Student: What is the starting design, and how does it sit on its target?

The target, a BON domain-containing protein from Rhizobium: MKFGPDNYNHEERCSQGHSSASTIATIEAALSADPEIDSSAIEIRMLGPVVLLEGFITKAVDRDKAISLAAMIVGWENVHDRMLSRFPTQ

The starting antibody Fv: VH: QVQLVQSGAEVKKPGASVKVSCKASGYTFTQYNIHWVRQAPGQGLEWMGTIILYNGNTNYAQKFQGRVSMTRDTSTSTVYMELSSLRYEDTAVYYCARPNVTRSSSGYYKGTVALYYWGQGTLVTVSS VL: QSVLTQPASVSGSPGQSITISCTGTSSDVEAYDFVSWYQQHPGKAPKLMIYEASKRASGVSSRFSGSKSGNTASLTISGLQAEDEADYYCFSVASDNSFVFGGGTKLTVL

Here is the predicted structure of the unmutated complex.
């Protein structure tokens, strides 16, 4: 089975693993919940267990915050930062 | 200095369970995941699963789903791998291993996925 | 299921260069940015040699180099020496939130 559901029929917090869709949703929720982060242009993609943070940030501090939020969910070694800086009004 | 020190060799009968420990030192225990990898005699390396030490969540290779349990005790900086319903083919050396992170040229964290640090291995023999 | 295929064995003479291949089944070439290579001598734990396809781990000789092209990663050992005789494994991410090792390659130095 290549893309069937993982071992969980619904997303829940337990000691077992999570699906890629659940991981993305959890990170997106964490980013959206922080009012100090402009996460509107941040894109999240999974490559196996690795979280790829892509898209754009408009403040340098948002980079570290986004990385930290993702790392709390998947581990620091599984976060890859590919975000580009985009300054407003250019 | 990062060290991963595993428990000693075990001999088990078919149908039993084994619990191997891996004690970590030299770094902040919860900052890195721990992988378990095994190697049957004369065979290659086989990834069994990962435990995310920050939250205790696990990802297991499909082959071991239902038979493996990985847990941690943050107070002793120790990870455990328990394999149940043992079979003769579970005879192997079991390793714990830790990945690492680097910084990009701009100074931001970048995960490497690679397994930088390895325990010494624990031989588990399943025999009648 | 992701699979990484390595030749079962390779051999070379002292001073020569040899290359060990690691071919995956995914057309997403980004998966191979994460390939790492391990050397294992008999009775020892594996030792990381190459990470992120081409970067040498700390303390690893410059005789070891890694590369990738398409769905194939390669480990090249130049200036082959007797102590390079060992088993070599590639390792990378797999679909379904998992990781996978290649089957291993026994390098013999003749």
């Amino acid at each position: 089975m290549k893309f069937g559901p993982d071992n969980y029929n619904h997303e829940e917090r337990c000691s077992q693993g999570h699906s890629s869709a659940s991981t993305i949703a959890t990170i997106e929720a964490a980013l959206s919940a922080d009012p100090e982060i402009d996460s509107s242009a941040i894109e999240i993609r999974m490559l196996g267990p690795v979280v790829l943070l892509e898209g754009f940030i408009t403040k340098a501090v948002d980079r570290d915050k986004a990385i930290s939020l993702a790392a709390m969910i998947v581990g620091w070694e599984n976060v890859h930062d590919r975000m580009l800086s985009r300054f407003p009004t250019q | 200095q990062v060290q991963l020190v595993q428990s000693g060799a075990e001999v088990k009968k078919p149908g039993a369970s084994v619990k191997v420990s891996c004690k970590a030192s030299g770094y902040t225990f919860t900052q890195y995941n721990i992988h378990w990898v095994r190697q049957a005699p004369g065979q290659g390396l086989e990834w069994m699963g990962t435990i995310i030490l920050y939250n205790g969540n696990t990802n297991y290779a499909q082959k071991f789903q239902g038979r493996v349990s990985m847990t941690r005790d943050t107070s002793t900086s120790t990870v455990y791998m328990e394999l149940s319903s043992l079979r003769y083919e579970d005879t192997a050396v079991y390793y714990c291993a830790r990945p690492n992170v680097t910084r990009s040229s701009s100074g931001y964290y970048k995960g490497t996925v690679a397994l930088y640090y390895w325990g010494q291995g624990t031989l588990v023999t399943v025999s009648s | 299921q992701s699979v990484l295929t390595q030749p079962a064995s390779v051999s070379g003479s002292p001073g020569q260069s040899i290359t060990i291949s690691c071919t995956g089944t995914s057309s997403d070439v980004e998966a191979y940015d994460f390939v790492s290579w391990y050397q294992q001598h008999p009775g020892k734990a594996p030792k990381l040699m190459i990470y992120e396809a081409s970067k040498r781990a700390s303390g690893v000789s410059s005789r070891f180099s890694g590369s990738k092209s398409g769905n194939t990663a390669s480990l090249t050992i130049s200036g082959l020496q007797a102590e390079d005789e060992a088993d070599y494994y590639c390792f990378s991410v797999a679909s379904d939130n998992s990781f996978v090792f290649g089957g291993g390659t026994k390098l013999t130095v003749l």

Tutor: Every structure and binding effect here is computed, not measured. Numbering runs sequentially along each chain; HC and LC mark the binder's heavy and light chains.

HC Asn33 hydrogen-bonds to target Val74 and Glu77, while HC Val101 and Tyr109 lie against target Trp76. LC Glu30 forms salt bridges with target Arg45 and Arg82, LC Phe34 covers a neighbouring strand patch, and LC Val93 and Phe99 meet target Pro49.

Student: Would HC P99R/LC D28S hurt binding?

Tutor: Yes, it's predicted to hurt. In CDR-H3, Pro99 rests against target Glu77; in CDR-L1, Asp28 grazes target Leu47. Arginine might seem a natural partner for glutamate, but the variant has no reliable pose, and neither edit can be blamed alone.

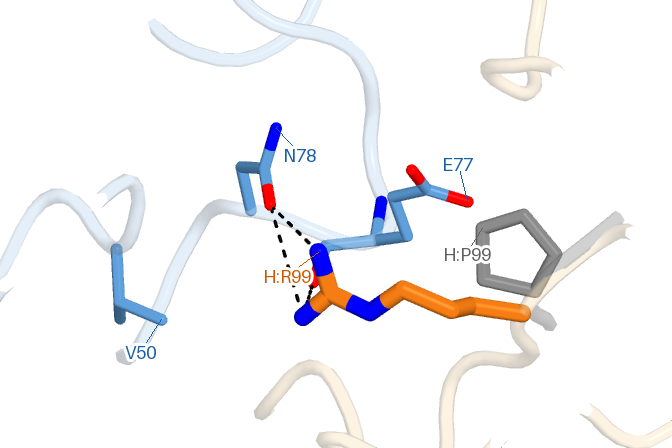
HC P99R near target Val50, Glu77 and Asn78, with the old side chain gray, the new one orange and target residues blue. The close-ups each come from a single predicted structure, whose polar contacts are dashed; the text counts only contacts that most of the models share.

Student: Briefly: LC F34V and binding?

Tutor: Impairs it, the prediction says. This CDR-L1 ring covers target Leu47, Val50 and His80. With valine the pose becomes uncertain, probably because it is too small to span that largely nonpolar patch.

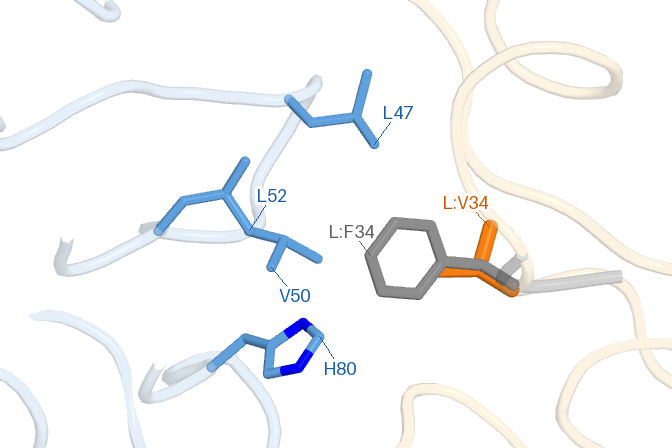
LC F34V near target Leu47, Val50 and His80.

Student: Does HC G111D leave binding increased, decreased or unchanged?

Tutor: Decreased, as modelled. Gly111 in CDR-H3 makes backbone hydrogen bonds with target Val79 and His80. Aspartate yields no dependable pose; so close an approach may leave little room for a side chain.

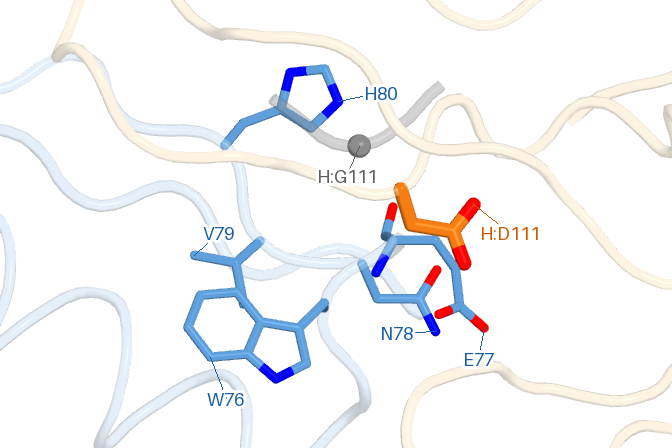
HC G111D laid onto the earlier pose, near target Glu77, Val79 and His80.

Student: Would LC E30G/F34L/N97D hurt?

Tutor: Yes, weaker binding is predicted. The edits remove Glu30's salt-bridging charge and Phe34's ring, and alter CDR-L3's Asn97, which hydrogen-bonds to target Ser20. No trustworthy pose emerges to separate their effects.

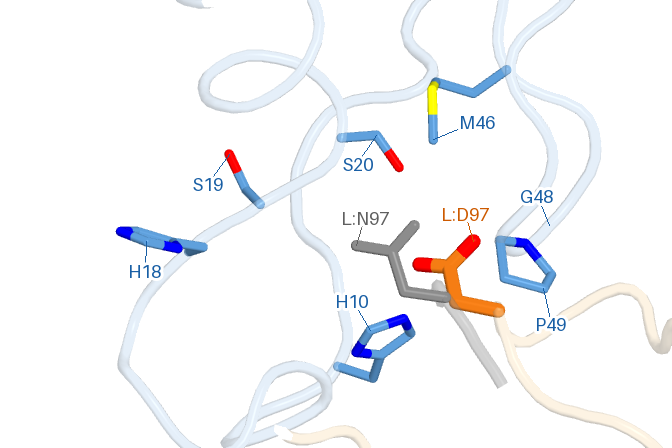
LC N97D near target His18, Ser20 and Pro49.

Student: Briefly: HC N57Q?

Tutor: No real effect is expected. Asn57 in CDR-H2 brushes target Gln16; the longer glutamine reaches target His18, apparently to little benefit. The starting design remains the running best.

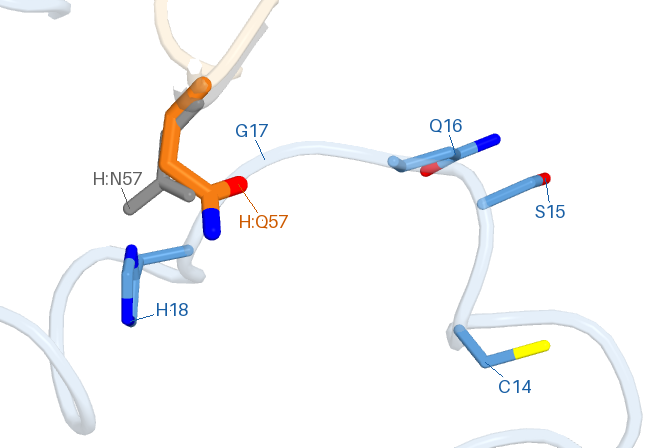
HC N57Q near target Gln16 and His18.

Student: How would you classify HC Y32F/LC N97R?

Tutor: Predicted binding is about unchanged. HC residue 32, in CDR-H1, loses a faint contact with target Glu77. LC Arg97 trades the bond to target Ser20 for bonds to Thr23 and the His18 backbone, and touches Pro49. LC Asp28 settles against target Leu47, yet neither edit is kept.

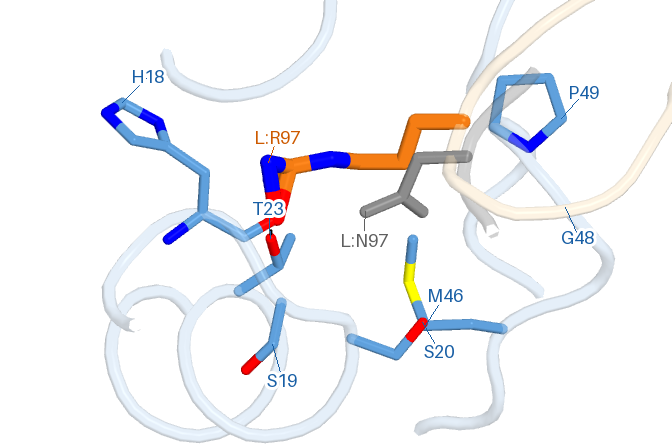
LC N97R near target His18, Thr23 and Pro49.

Student: Would LC E30T/V93K hurt?

Tutor: Yes, it should, and the model cannot place it confidently. Threonine cannot form Glu30's salt bridges, and lysine puts a charge where CDR-L3's Val93 meets nonpolar target Pro49. Either could be responsible.

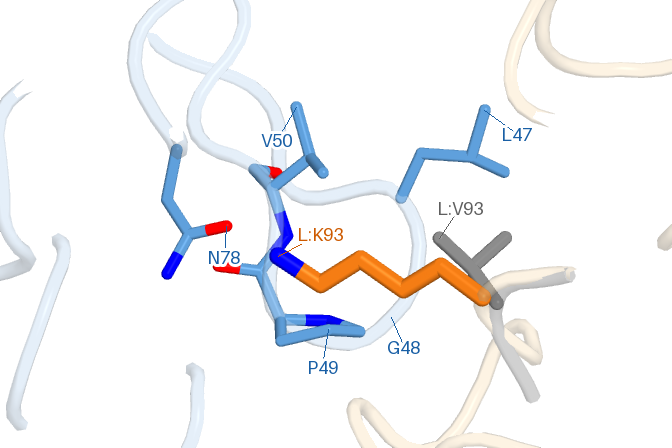
LC V93K laid onto the earlier pose, near target Leu47, Pro49 and Val50.

Student: HC Y109W, in brief?

Tutor: Essentially no predicted effect. Either ring at this CDR-H3 position lies against target Trp76, so tyrosine seems large enough, and it stays.

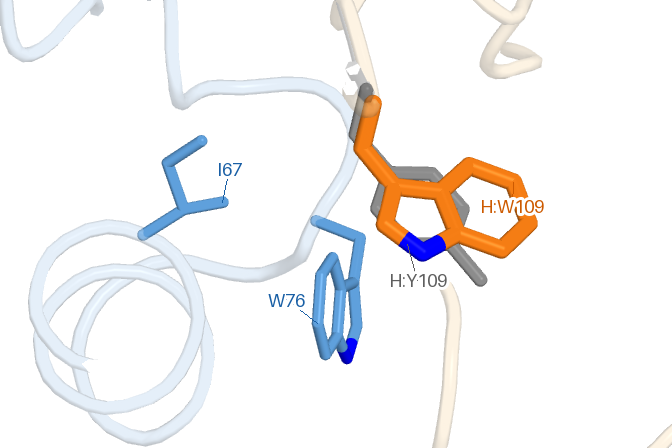
HC Y109W near target Ile67 and Trp76.

Student: Increased, decreased or unchanged for HC N55D/P99I/Y108N?

Tutor: Decreased, computationally, with no settled pose. Asn55 in CDR-H2 only skims target Met72 and Ile73, but Pro99 meets target Glu77, and CDR-H3's Tyr108 leans on target Arg63 and Ile67. Losing the proline or the aromatic ring could matter; this step cannot say which.

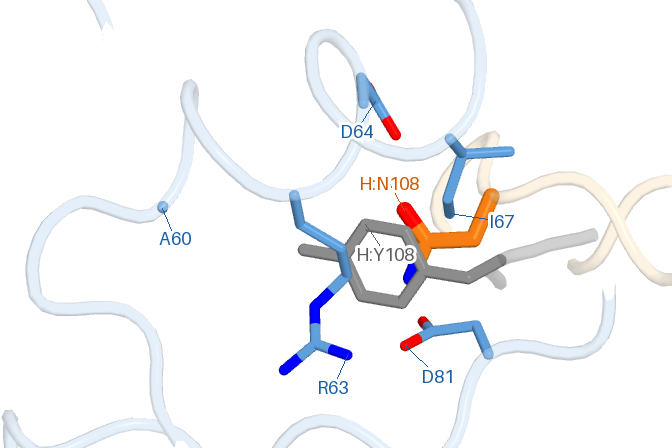
HC Y108N near target Arg63, Ile67 and Asp81.

Student: Would LC F99Y hurt?

Tutor: No, it should help, actually. The CDR-L3 ring stays against target Pro49, and its added hydroxyl hydrogen-bonds to target Asn78. That plausibly outweighs losing HC Lys110's contact with target His80 and HC Gly111's bond to target Val79. This becomes the running best.

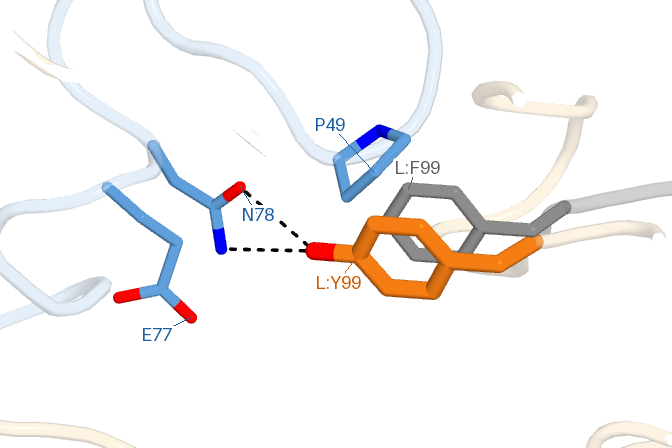
LC F99Y near target Pro49 and Asn78.

Student: Briefly: HC P99N?

Tutor: Impairs predicted binding. Asparagine still touches target Glu77, and HC Asn55 gains a bond to target Ile73's backbone, but HC Val101 leaves target Trp76. Proline's rigidity may shape CDR-H3, which would also fit the steps containing arginine and isoleucine here.

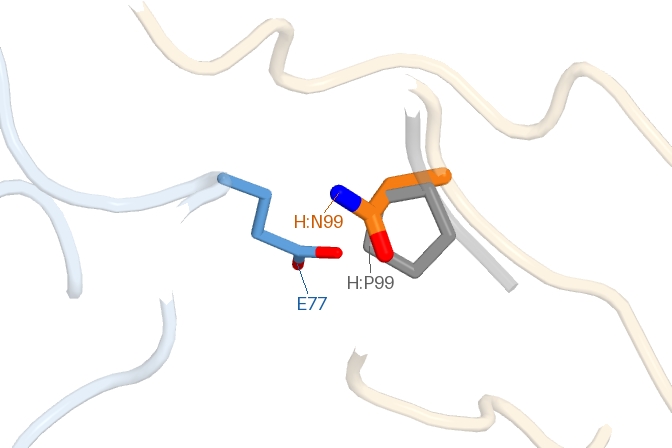
HC P99N near target Glu77.

Student: How does HC Y108R classify?

Tutor: About unchanged in the prediction. In the running best, Tyr108 contacts target Arg63 and Ile67 and hydrogen-bonds to Asp81. Arginine keeps only Arg63, bringing like charges together. HC Gly111 gains a bond to target His80 while HC Asn57 leaves target His18. The contacts don't clearly explain the tolerance, and tyrosine stays.

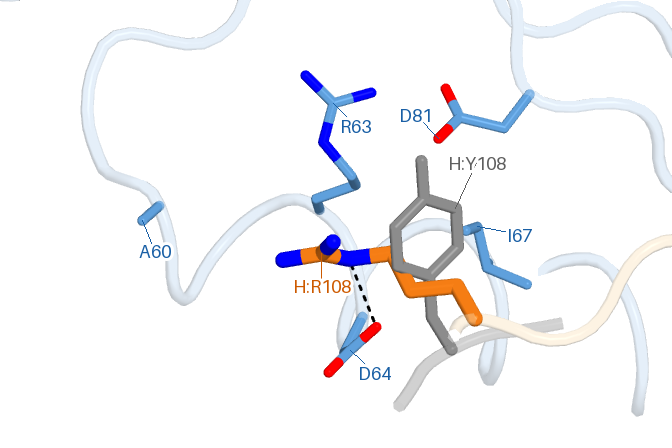
HC Y108R near target Arg63, Ile67 and Asp81.

Student: Would HC H35L/LC N97D hurt?

Tutor: Yes, that's the prediction. HC residue 35, in CDR-H1, grazes target Glu77 either way. LC Asn97, now bonded to target His18's backbone and resting on Pro49, becomes an aspartate that only brushes Gly48 and Pro49. HC Asn57 also leaves target His18. The contacts implicate aspartate without isolating it.

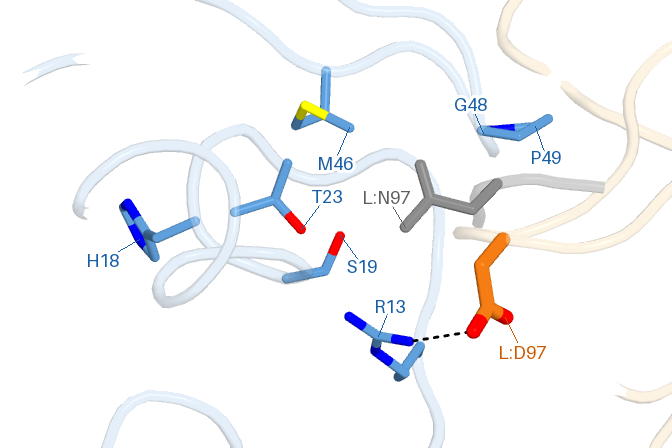
LC N97D near target His18, Gly48 and Pro49.

Student: Briefly: HC Y32L/N57G/K110T?

Tutor: Improves modelled binding, and the trio joins the running best. Leu32 skims target Gly75 and Glu77, Gly57 gives up target His18, and residue 110 in CDR-H3 has no lasting contact before or after. The gain may be indirect: in CDR-H1, Gln31 gains hydrogen bonds to target Trp76, and Asn33 a backbone bond to target Glu77. No single edit can take credit.

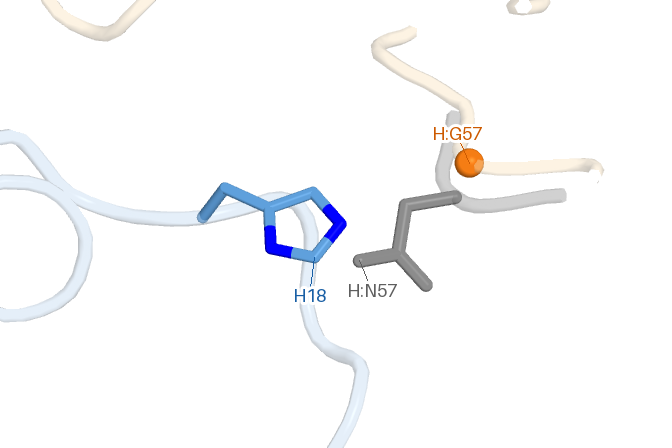
HC N57G near target His18.

Student: Classify HC I52M/LC N97E.

Tutor: Predicted binding is increased, and both carry forward. In CDR-H2, flexible Met52 extends isoleucine's contact with target Val74 to Met72 and Ile73, while HC Asn55 bonds to that Ile73's backbone. LC Glu97 swaps the bond to target His18 for one to Thr23, and lies against Met46 and Pro49. Either or both may contribute.

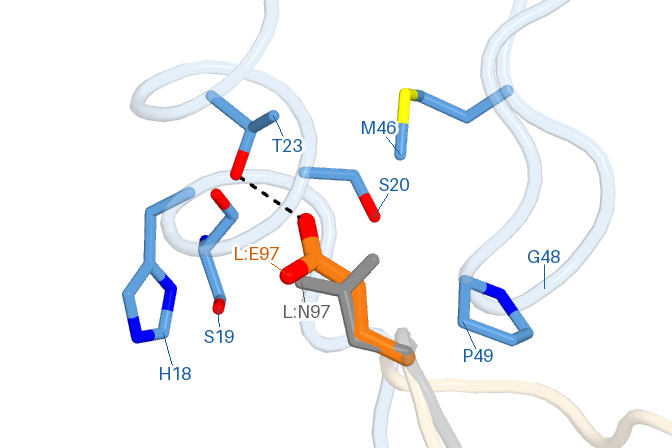
LC N97E near target Thr23, Met46 and Pro49.

Student: Would LC D28Y/F34G/E97D hurt?

Tutor: Yes, it's predicted to hurt badly, leaving no credible pose. Tyr28 adds bulk beside target Leu47, Gly34 strips away the ring covering target Leu47, Val50 and His80, and Asp97 shortens target Thr23's partner. Given F34V, the missing ring probably contributes.

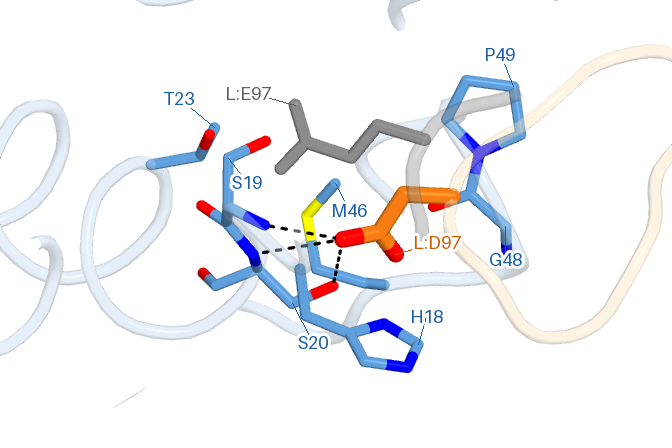
LC E97D near target Thr23, Met46 and Pro49.

Student: Briefly: LC D96S/E97D?

Tutor: Impairs it, by the model. In CDR-L3, Ser96 loses aspartate's bond to target Gln16's backbone. Asp97 keeps target Pro49 but loses Thr23 and Met46, presumably for lack of reach. HC Met52 also slips off target Ile73. The blame can't be divided.

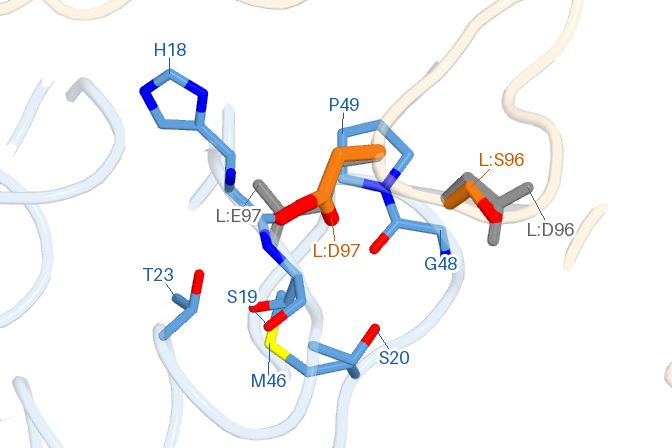
LC D96S/E97D with the old binder laid onto the new pose, near target Thr23, Met46 and Pro49.

Student: And how would you classify HC V101S/LC A31N/V93R?

Tutor: Sharply decreased in the prediction, without a convincing pose. HC Ser101 replaces a nonpolar contact with target Trp76, LC Asn31 enlarges a CDR-L1 residue grazing target Leu47, and LC Arg93 brings charge to target Pro49. Polar groups may suit these greasy surfaces poorly.

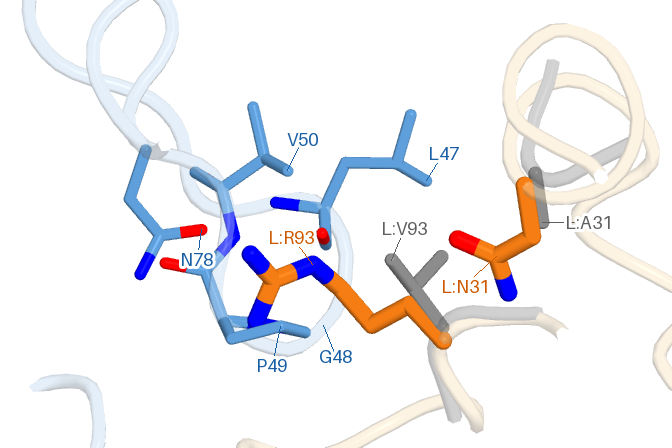
LC A31N/V93R laid onto the earlier pose, near target Leu47, Pro49 and Val50.

Student: Which design comes out best overall?

Tutor: The one carrying HC Y32L/I52M/N57G/K110T and LC N97E/F99Y. It is predicted to bind far better than the start, with a confidently modelled interface.

Its sequence: VH: QVQLVQSGAEVKKPGASVKVSCKASGYTFTQLNIHWVRQAPGQGLEWMGTIMLYNGGTNYAQKFQGRVSMTRDTSTSTVYMELSSLRYEDTAVYYCARPNVTRSSSGYYTGTVALYYWGQGTLVTVSS VL: QSVLTQPASVSGSPGQSITISCTGTSSDVEAYDFVSWYQQHPGKAPKLMIYEASKRASGVSSRFSGSKSGNTASLTISGLQAEDEADYYCFSVASDESYVFGGGTKLTVL

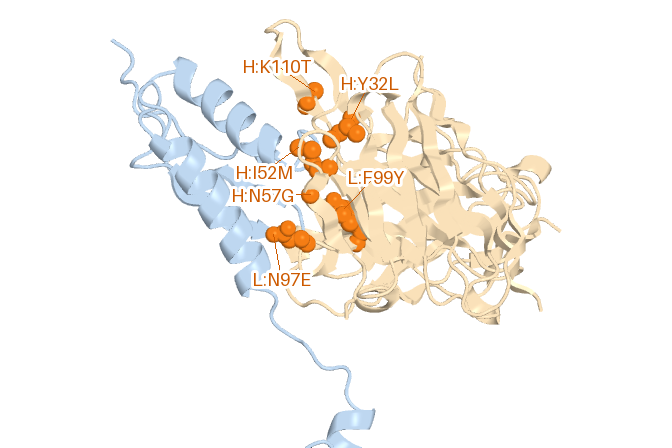
The final complex, with the target pale blue, the binder pale orange and side chains that differ from the start as orange spheres.

Student: So what does this target want from a binder?

Tutor: The predictions favor nonpolar cover supported by hydrogen bonds. Target Trp76 takes HC Phe29, Val101, Tyr108 and an aromatic at HC 109, with bonds from HC Gln31. Target Glu77 meets HC Asn33 and rigid Pro99, and the helical Met72–Val74 stretch accommodates HC Met52 and Tyr54.

The target's Leu47, Val50 and His80 favor LC Phe34's ring. Target Pro49 suits LC Val93 and Tyr99, whose hydroxyl reaches target Asn78, the one isolated improvement. Keep acidic LC Glu30 by target Arg45 and Arg82, LC Asp96 by target Gln16, and a long polar side chain at LC 97 for target Thr23.

The predictions argue against shrinking LC Phe34, replacing HC Pro99 or putting aspartate at HC 111. Positive charge at LC 93 and aspartate at LC 97 also look unfavorable, though both appear only alongside other edits.